How does an antibody grip a surface where charged side chains, small polar groups and hydrocarbon lie side by side? That is the problem posed by this site, a set of strands and adjoining loops on a helix-turn-helix transcriptional regulator from Raoultella. Every structure and every effect on binding described here comes from calculation, with nothing measured at the bench.

The target: MGYMIKSDYHLPPLVFTAQEINALTLGLSWVCHNTDADFKRIAKSTLAKIHSVTPDKLKEHIEYQSLLTGPGERDEAFFPELRHAINHRHKVQIAYCAKNERRSSRVIWPVALVYMEECWLLAGWCELRKDFRHFRTDRIIQIALLADKYNESRIGLLRKWRAQKGLRLDDEY

The starting antibody Fv: VH: QVQLLQSGAELVRPGSSVKISCKASGYTFTDYNMHWVKQRPGQGLEWIGQISPDDGTTHYNGNFRDKATLTADKSSSTAYMHLSSLTSEDSAVYFCARGDLENGSLDYWGQGTLVTVSA VL: DIQMTQSPASLSVSVGETVTITCRASENIAFFLIWYQQKQGKSPQLLVYAADELADGVPSRFSGSGSGTQYSLKINSLQSEDFGSYYCQHFFGGSLTFGAGTKLEIK

The predicted pose of the binder on its target:
Amino acid sequence: MGYMIKSDYHLPPLVFTAQEINALTLGLSWVCHNTDADFKRIAKSTLAKIHSVTPDKLKEHIEYQSLLTGPGERDEAFFPELRHAINHRHKVQIAYCAKNERRSSRVIWPVALVYMEECWLLAGWCELRKDFRHFRTDRIIQIALLADKYNESRIGLLRKWRAQKGLRLDDEY
Amino acid sequence: QVQLLQSGAELVRPGSSVKISCKASGYTFTDYNMHWVKQRPGQGLEWIGQISPDDGTTHYNGNFRDKATLTADKSSSTAYMHLSSLTSEDSAVYFCARGDLENGSLDYWGQGTLVTVSA
Amino acid sequence: DIQMTQSPASLSVSVGETVTITCRASENIAFFLIWYQQKQGKSPQLLVYAADELADGVPSRFSGSGSGTQYSLKINSLQSEDFGSYYCQHFFGGSLTFGAGTKLEIK
């Protein structure tokens, strides 16, 4: 019993090695550089919680990180709205401009935001195509969060996506 | 050729109901939404609602939720609008129109059905 | 609810002139702005969709433009058959609304 937990969601006491702290701080630093302002604040709060419960001899791994991330430059527009829609099973109408400059409206049942080497992808069920589709978020011109919710569970829909066309190879993470 | 053919003009009494038909031809009926639009004399266009013929799903303008009921029959490629509890405010021309699923445009319109409600 | 403000309400112009009709949305509607022409006693006809795409068979003297909240329909070198009423429409956010209309009268 070495820790005081200060969140609404209590965790059992955890003990981290220096390398585990390094991995955690690298991951949270990545979130700080590569996500929207709301999620950046969550990552910073998480770092502060980890710092407050870390023994003094290990605090230097948080304060003077040897593993660093560069600043993120990816388009983060609409991320709070998209995360909300994913978490609450809202349908989303997107205004999309494809690579051939064709503009269209799509109603999507969003299941995931996927970080890729060159872009973020919105993965979801496309009502027009009656299939799972992936949309580059930097090609989304505008979104509208619809009041309508899709009837399937998000986890069920995510499993279908992984099985058919998704990044099922990431299920070991 | 895409054609939407509406039923003929109606002259009805207040408090009665009327059912307007819109028969579609020249395209796959279930690939588009069907919309209904009201136009009073000398007035602009007012959207009533839409139906997806594929599964019967409807969406209504709130002003019409208690006034209009939309249905569709896939086997006859015909959409219907039922107007209930008619008043003089319901006297108008009513159009059906085919709605594109990608861009929301109403690209083909019926000829309109005149409904006259008089005492 | 997204409000559409269409102006002018009416316009009297001569054949050969250039006309611009505007439509303003209360919220960003991206490019989901559509234009219709309605001649007296007739059904509306699609002119422009997606703000700037001409529908099939529409003469090239018609053009649409705009983005976000501000949109325009332009008619170059007006012809006598162009008189009638013009309506904008939005299709975004789960609703469909028409502008109040513009009556175009030929002098």

Numbering runs sequentially along each chain. Antibody residues are marked heavy-chain or light-chain; all others belong to the target.

## Candidate 1

Light-chain F31 rests against target A95, R103 and I141, while light-chain F91 grazes Q93 and S105. What happens with light-chain F31L+F91L?

Result: A large predicted loss. The model finds no reliable binding arrangement. Leucine may not replace a ring's broad face, though either change could be responsible.

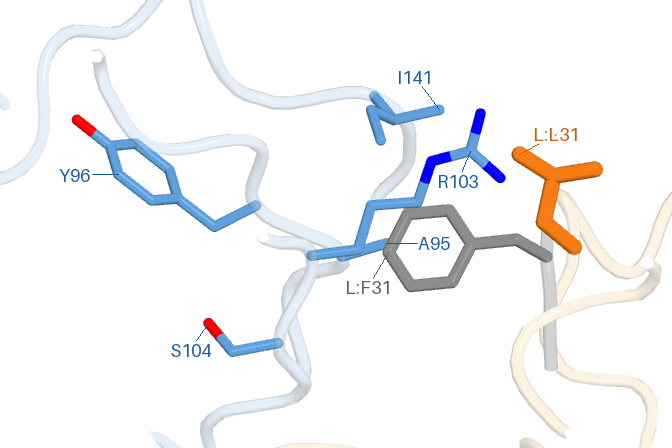
Light-chain F31L near target A95, R103 and I141, with the old side chain gray, the new one orange and the target blue. Throughout, dashed lines are the polar contacts of just the one model drawn; the text counts only contacts that most of the models share.

## Candidate 2

In CDR-H3, heavy-chain L101 lies against target L128, and heavy-chain G104 has no lasting contact. How does heavy-chain L101Q+G104L fare?

Result: The pair is predicted to stabilize the complex and is carried forward. The glutamine only brushes S105 and L128, but the new leucine packs against S105. Heavy-chain E102 also gains a salt bridge to R129, and light-chain F92 reaches I94. Filling the space beside S105 plausibly helps.

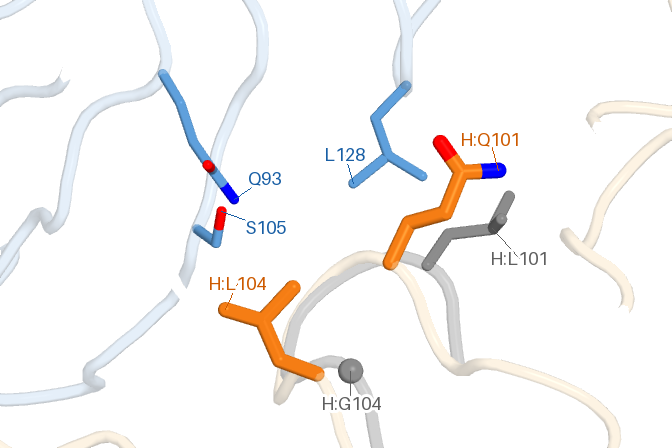
Heavy-chain L101Q+G104L with target Q93, S105 and L128.

## Candidate 3

Heavy-chain N33 has no steady partner and heavy-chain Q101 skims S105 and L128, whereas light-chain F92 covers Q93 to A95 and Q142 to A144. What of heavy-chain N33D+Q101G with light-chain F92R?

Result: This candidate is far less likely to bind, by the model, and no convincing complex emerges. Arginine probably suits the ring's patch poorly, but three changes share the suspicion.

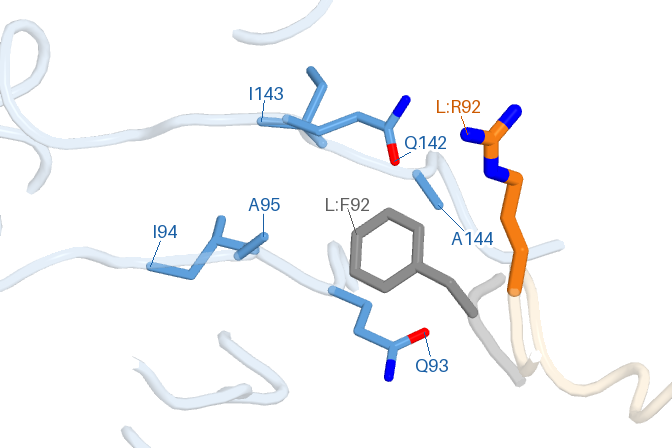
Light-chain F92R laid onto the earlier pose, near target Q93, A95 and I143.

## Candidate 4

Heavy-chain Q101 still skims S105 and L128, and light-chain F31 meets A95, R103 and I141. What do two hydroxyls bring, through heavy-chain Q101S and light-chain F31Y?

Result: They are predicted to be harmful. The tyrosine keeps only R103, and light-chain E53 loses its salt bridge to that arginine. The hydroxyl may push the ring off its nonpolar partners, although the serine could contribute.

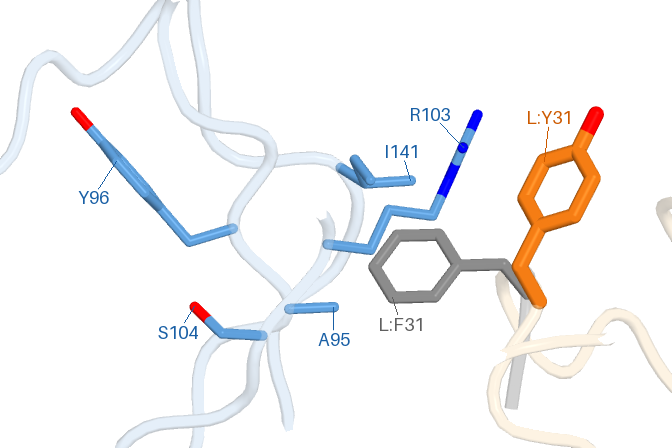
Light-chain F31Y beside target A95, R103 and I141.

## Candidate 5

Light-chain E53 pairs with target R103, while heavy-chain Q101 scarcely reaches S105 and L128. What follows from a charge reversal, light-chain E53K, together with heavy-chain Q101L?

Result: The combination is predicted to be harmless but no improvement, so it is dropped. The leucine regains L128 and the lysine finds no partner. Heavy-chain E102 trades R129 for S104, and light-chain A50 loses its backbone hydrogen bond to R103. Gains and losses may cancel.

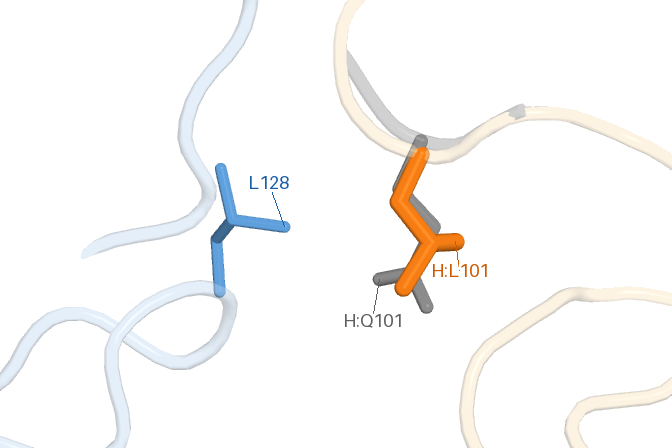
Heavy-chain Q101L beside target L128.

## Candidate 6

Heavy-chain D54 just reaches K130, light-chain A30 grazes Q142, and the backbone of light-chain A50 hydrogen-bonds to R103. What comes of heavy-chain D54E with light-chain A30G+A50V?

Result: A predicted gain, and all three changes join the best design so far. The longer glutamate forms a salt bridge with K130, and the valine adds packing to the hydrogen bond with R103. The glycine brushes I141 and Q142, and light-chain N28 settles against Q142, though light-chain F92 leaves I94. Extra reach may explain the gain, but no change is tested alone.

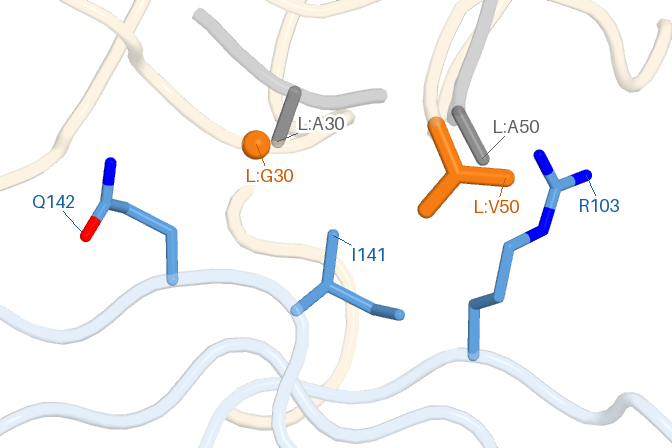
Light-chain A30G+A50V with target R103, I141 and Q142.

## Candidate 7

Light-chain F32 sits on A95, S104 and S105, and light-chain E53 pairs with R103. How does the site receive light-chain F32Y+E53Y?

Result: The changes are predicted to destabilize the complex greatly. The first tyrosine keeps its packing and adds hydrogen bonds to the backbone of S104 and S105; the second gives up the salt bridge. These contacts do not explain so large a drop, since candidate 5 tolerates losing that bridge.

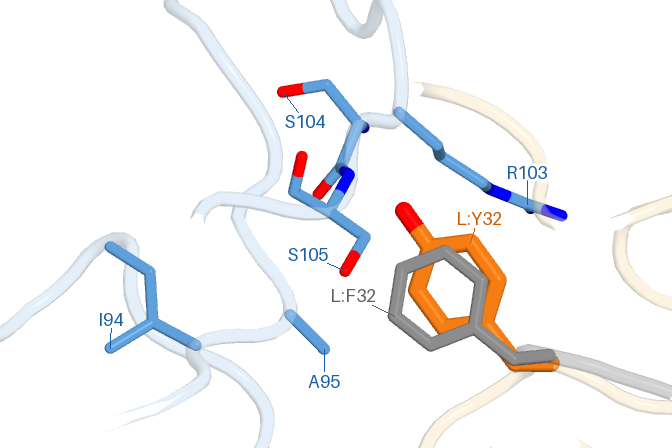
Light-chain F32Y near target A95, S104 and S105.

## Candidate 8

Light-chain N28 leans on Q142, and light-chain F32 on A95, S104 and S105. What about a new charge and a larger ring, light-chain N28D+F32W?

Result: A predicted loss. The aspartate lets go of Q142, while the tryptophan keeps the packing and hydrogen-bonds to Q142. Despite some new contacts elsewhere, light-chain F31 loses A95 and light-chain V50 loses R103, suggesting that the bulk displaces its neighbours.

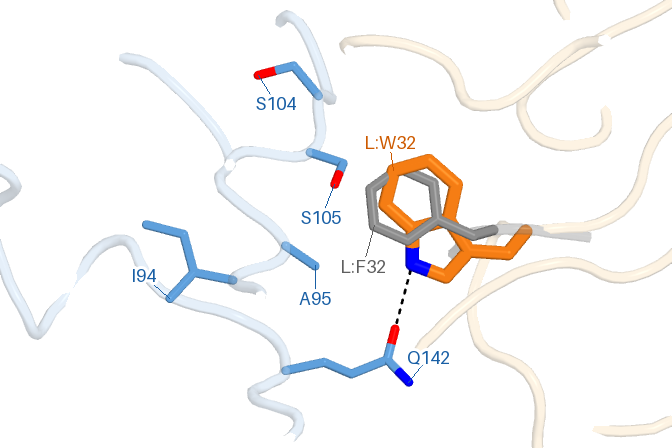
Light-chain F32W with target A95, S105 and Q142.

## Candidate 9

Heavy-chain L104 presses against target S105. What does trimming it, heavy-chain L104A, do?

Result: By the model, the design is less likely to bind. Alanine holds no steady contact, and several polar contacts rearrange elsewhere. This single change supports the idea that the leucine contributes in candidate 2.

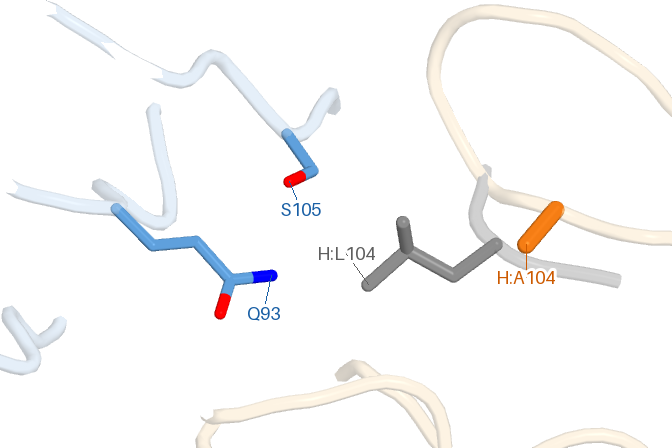
Heavy-chain L104A near target Q93 and S105.

## Candidate 10

Heavy-chain E54 pairs with K130, light-chain G30 brushes I141 and Q142, and light-chain F92 covers Q93, A95 and Q142 to A144. Where does heavy-chain E54D with light-chain G30A+F92R lead?

Result: To a large predicted loss, with no dependable placement of the antibody. Two changes merely restore starting residues, so the arginine is the likeliest cause.

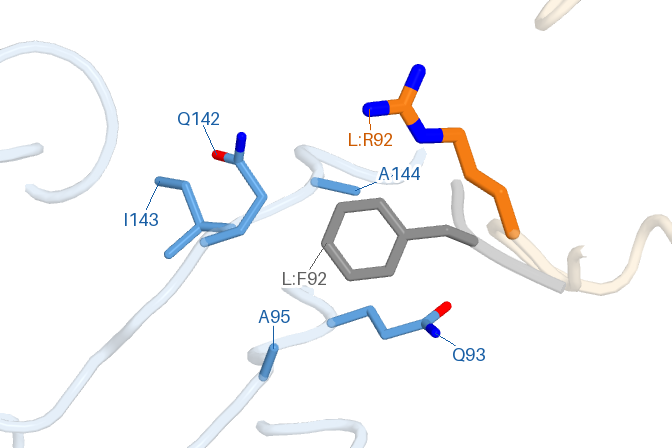
Light-chain F92R among target Q93, A95 and Q142 to A144.

## Candidate 11

Light-chain F92 spans that same patch, from Q93 across to A144. What happens with an uncharged polar replacement, light-chain F92Q?

Result: It is predicted to be very harmful, and the model cannot place the antibody with confidence. The effect now belongs to one position, where a broad nonpolar face seems to anchor the complex.

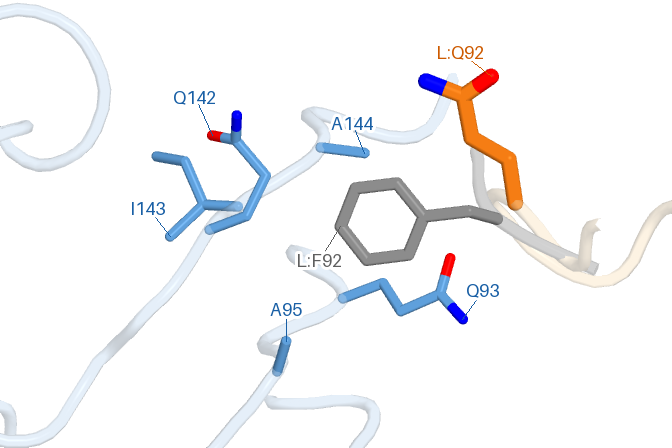
Light-chain F92Q laid onto the earlier pose, near target Q93, I143 and A144.

## Candidate 12

Heavy-chain E54 pairs with K130. Heavy-chain E102 forms salt bridges with R102, R106 and R129, touches L128 and bonds backbone to backbone with S105. How does heavy-chain E54G+E102W compare?

Result: It is predicted to destabilize the complex. The glycine loses K130. The tryptophan keeps the backbone bond and lies against R102, S104, L128 and R129, but packing apparently cannot repay the removal of two acids from this basic region.

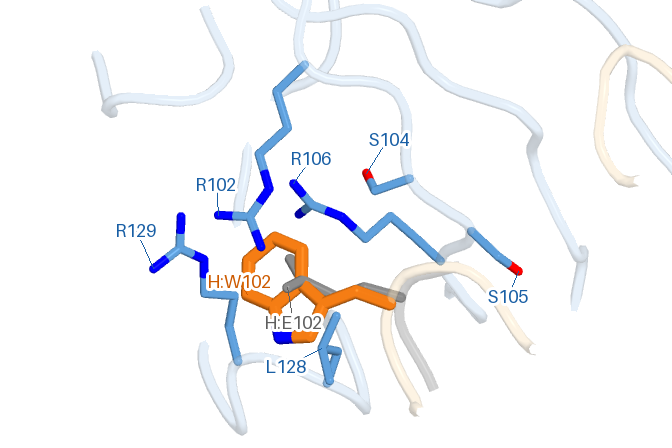
Heavy-chain E102W with target R102, R106, L128 and R129.

## Candidate 13

Light-chain D52 forms a salt bridge with R103, and light-chain F91 and G93 hydrogen-bond through their backbones to target Q93. What is the effect of light-chain D52M+F91V+G93A?

Result: A large predicted loss, leaving no trustworthy structure to inspect. The missing charge or a reshaped CDR-L3 could be responsible.

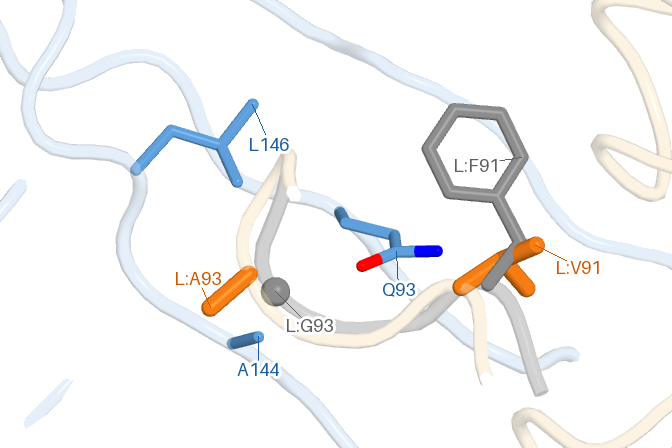
Light-chain F91V+G93A near target Q93, A144 and L146.

## Candidate 14

Light-chain F32 contacts A95, S104 and S105. What if the ring becomes a branched chain, light-chain F32L?

Result: The change is predicted to be helpful and is kept. The leucine holds A95 and S105, while light-chain F31 takes over S104. A smaller nonpolar group may give the neighbouring ring room to settle.

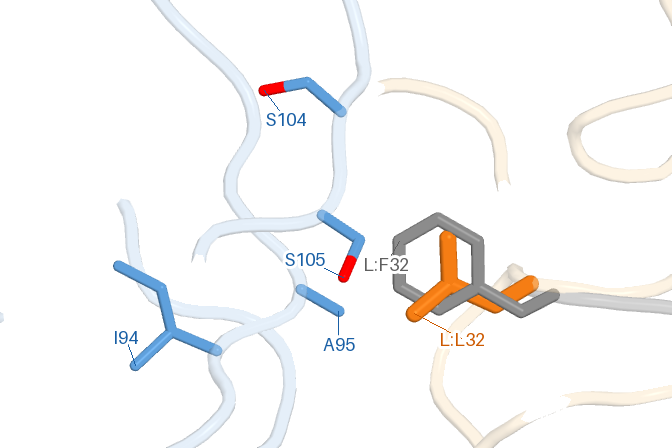
Light-chain F32L beside target A95, S104 and S105.

## Candidate 15

Light-chain F31 now touches A95, Y96, R103, S104 and I141, and light-chain L32 touches A95 and S105. How does light-chain F31Y+L32R fare?

Result: The model makes it far less likely to bind and settles on no clear complex. Polar groups near A95, or a positive charge near the target's arginines, may be the trouble.

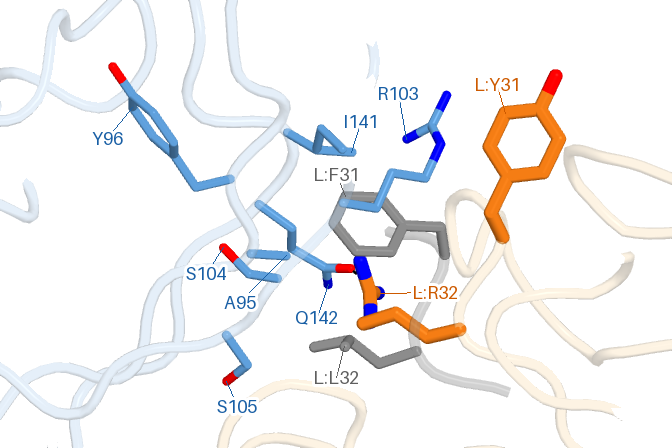
Light-chain F31Y+L32R with target A95, R103, S105 and I141.

## What the predictions favor

Candidate 14 is the best overall, a large predicted gain over the start. It carries heavy-chain D54E+L101Q+G104L and light-chain A30G+F32L+A50V.

Its sequence: VH: QVQLLQSGAELVRPGSSVKISCKASGYTFTDYNMHWVKQRPGQGLEWIGQISPEDGTTHYNGNFRDKATLTADKSSSTAYMHLSSLTSEDSAVYFCARGDQENLSLDYWGQGTLVTVSA VL: DIQMTQSPASLSVSVGETVTITCRASENIGFLLIWYQQKQGKSPQLLVYVADELADGVPSRFSGSGSGTQYSLKINSLQSEDFGSYYCQHFFGGSLTFGAGTKLEIK

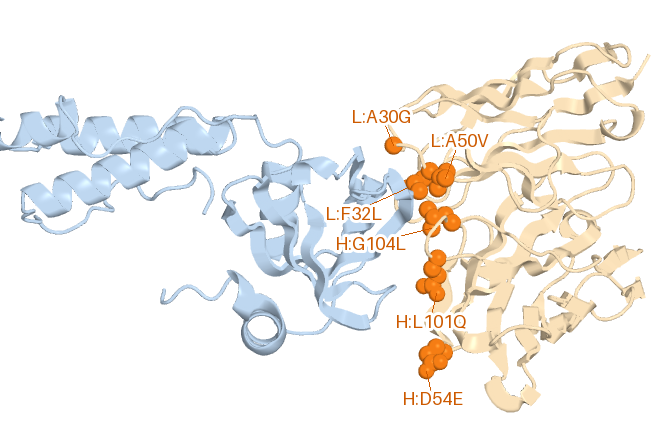
The whole final complex, target pale blue and antibody pale orange, with side chains that differ from the start as orange spheres.

Across the target's strands, the predictions favor nonpolar packing: phenylalanine at light-chain 92 and 31, and leucine at light-chain 32 and heavy-chain 104. Single changes support all of these except light-chain 31. Light-chain F91 and G93 add backbone hydrogen bonds to target Q93.

Opposite the arginines they favor acids, with heavy-chain E102 facing R102, R106 and R129, and light-chain D52 facing R103 alongside light-chain V50, though neither acid is tested alone. Light-chain E53 seems more negotiable, and heavy-chain E54 is not among the final design's main contacts.

The predictions argue against polar replacements for the two phenylalanines, a larger or charged residue at light-chain 32, shortening heavy-chain L104, and stripping acids from the heavy chain where it meets the basic patch.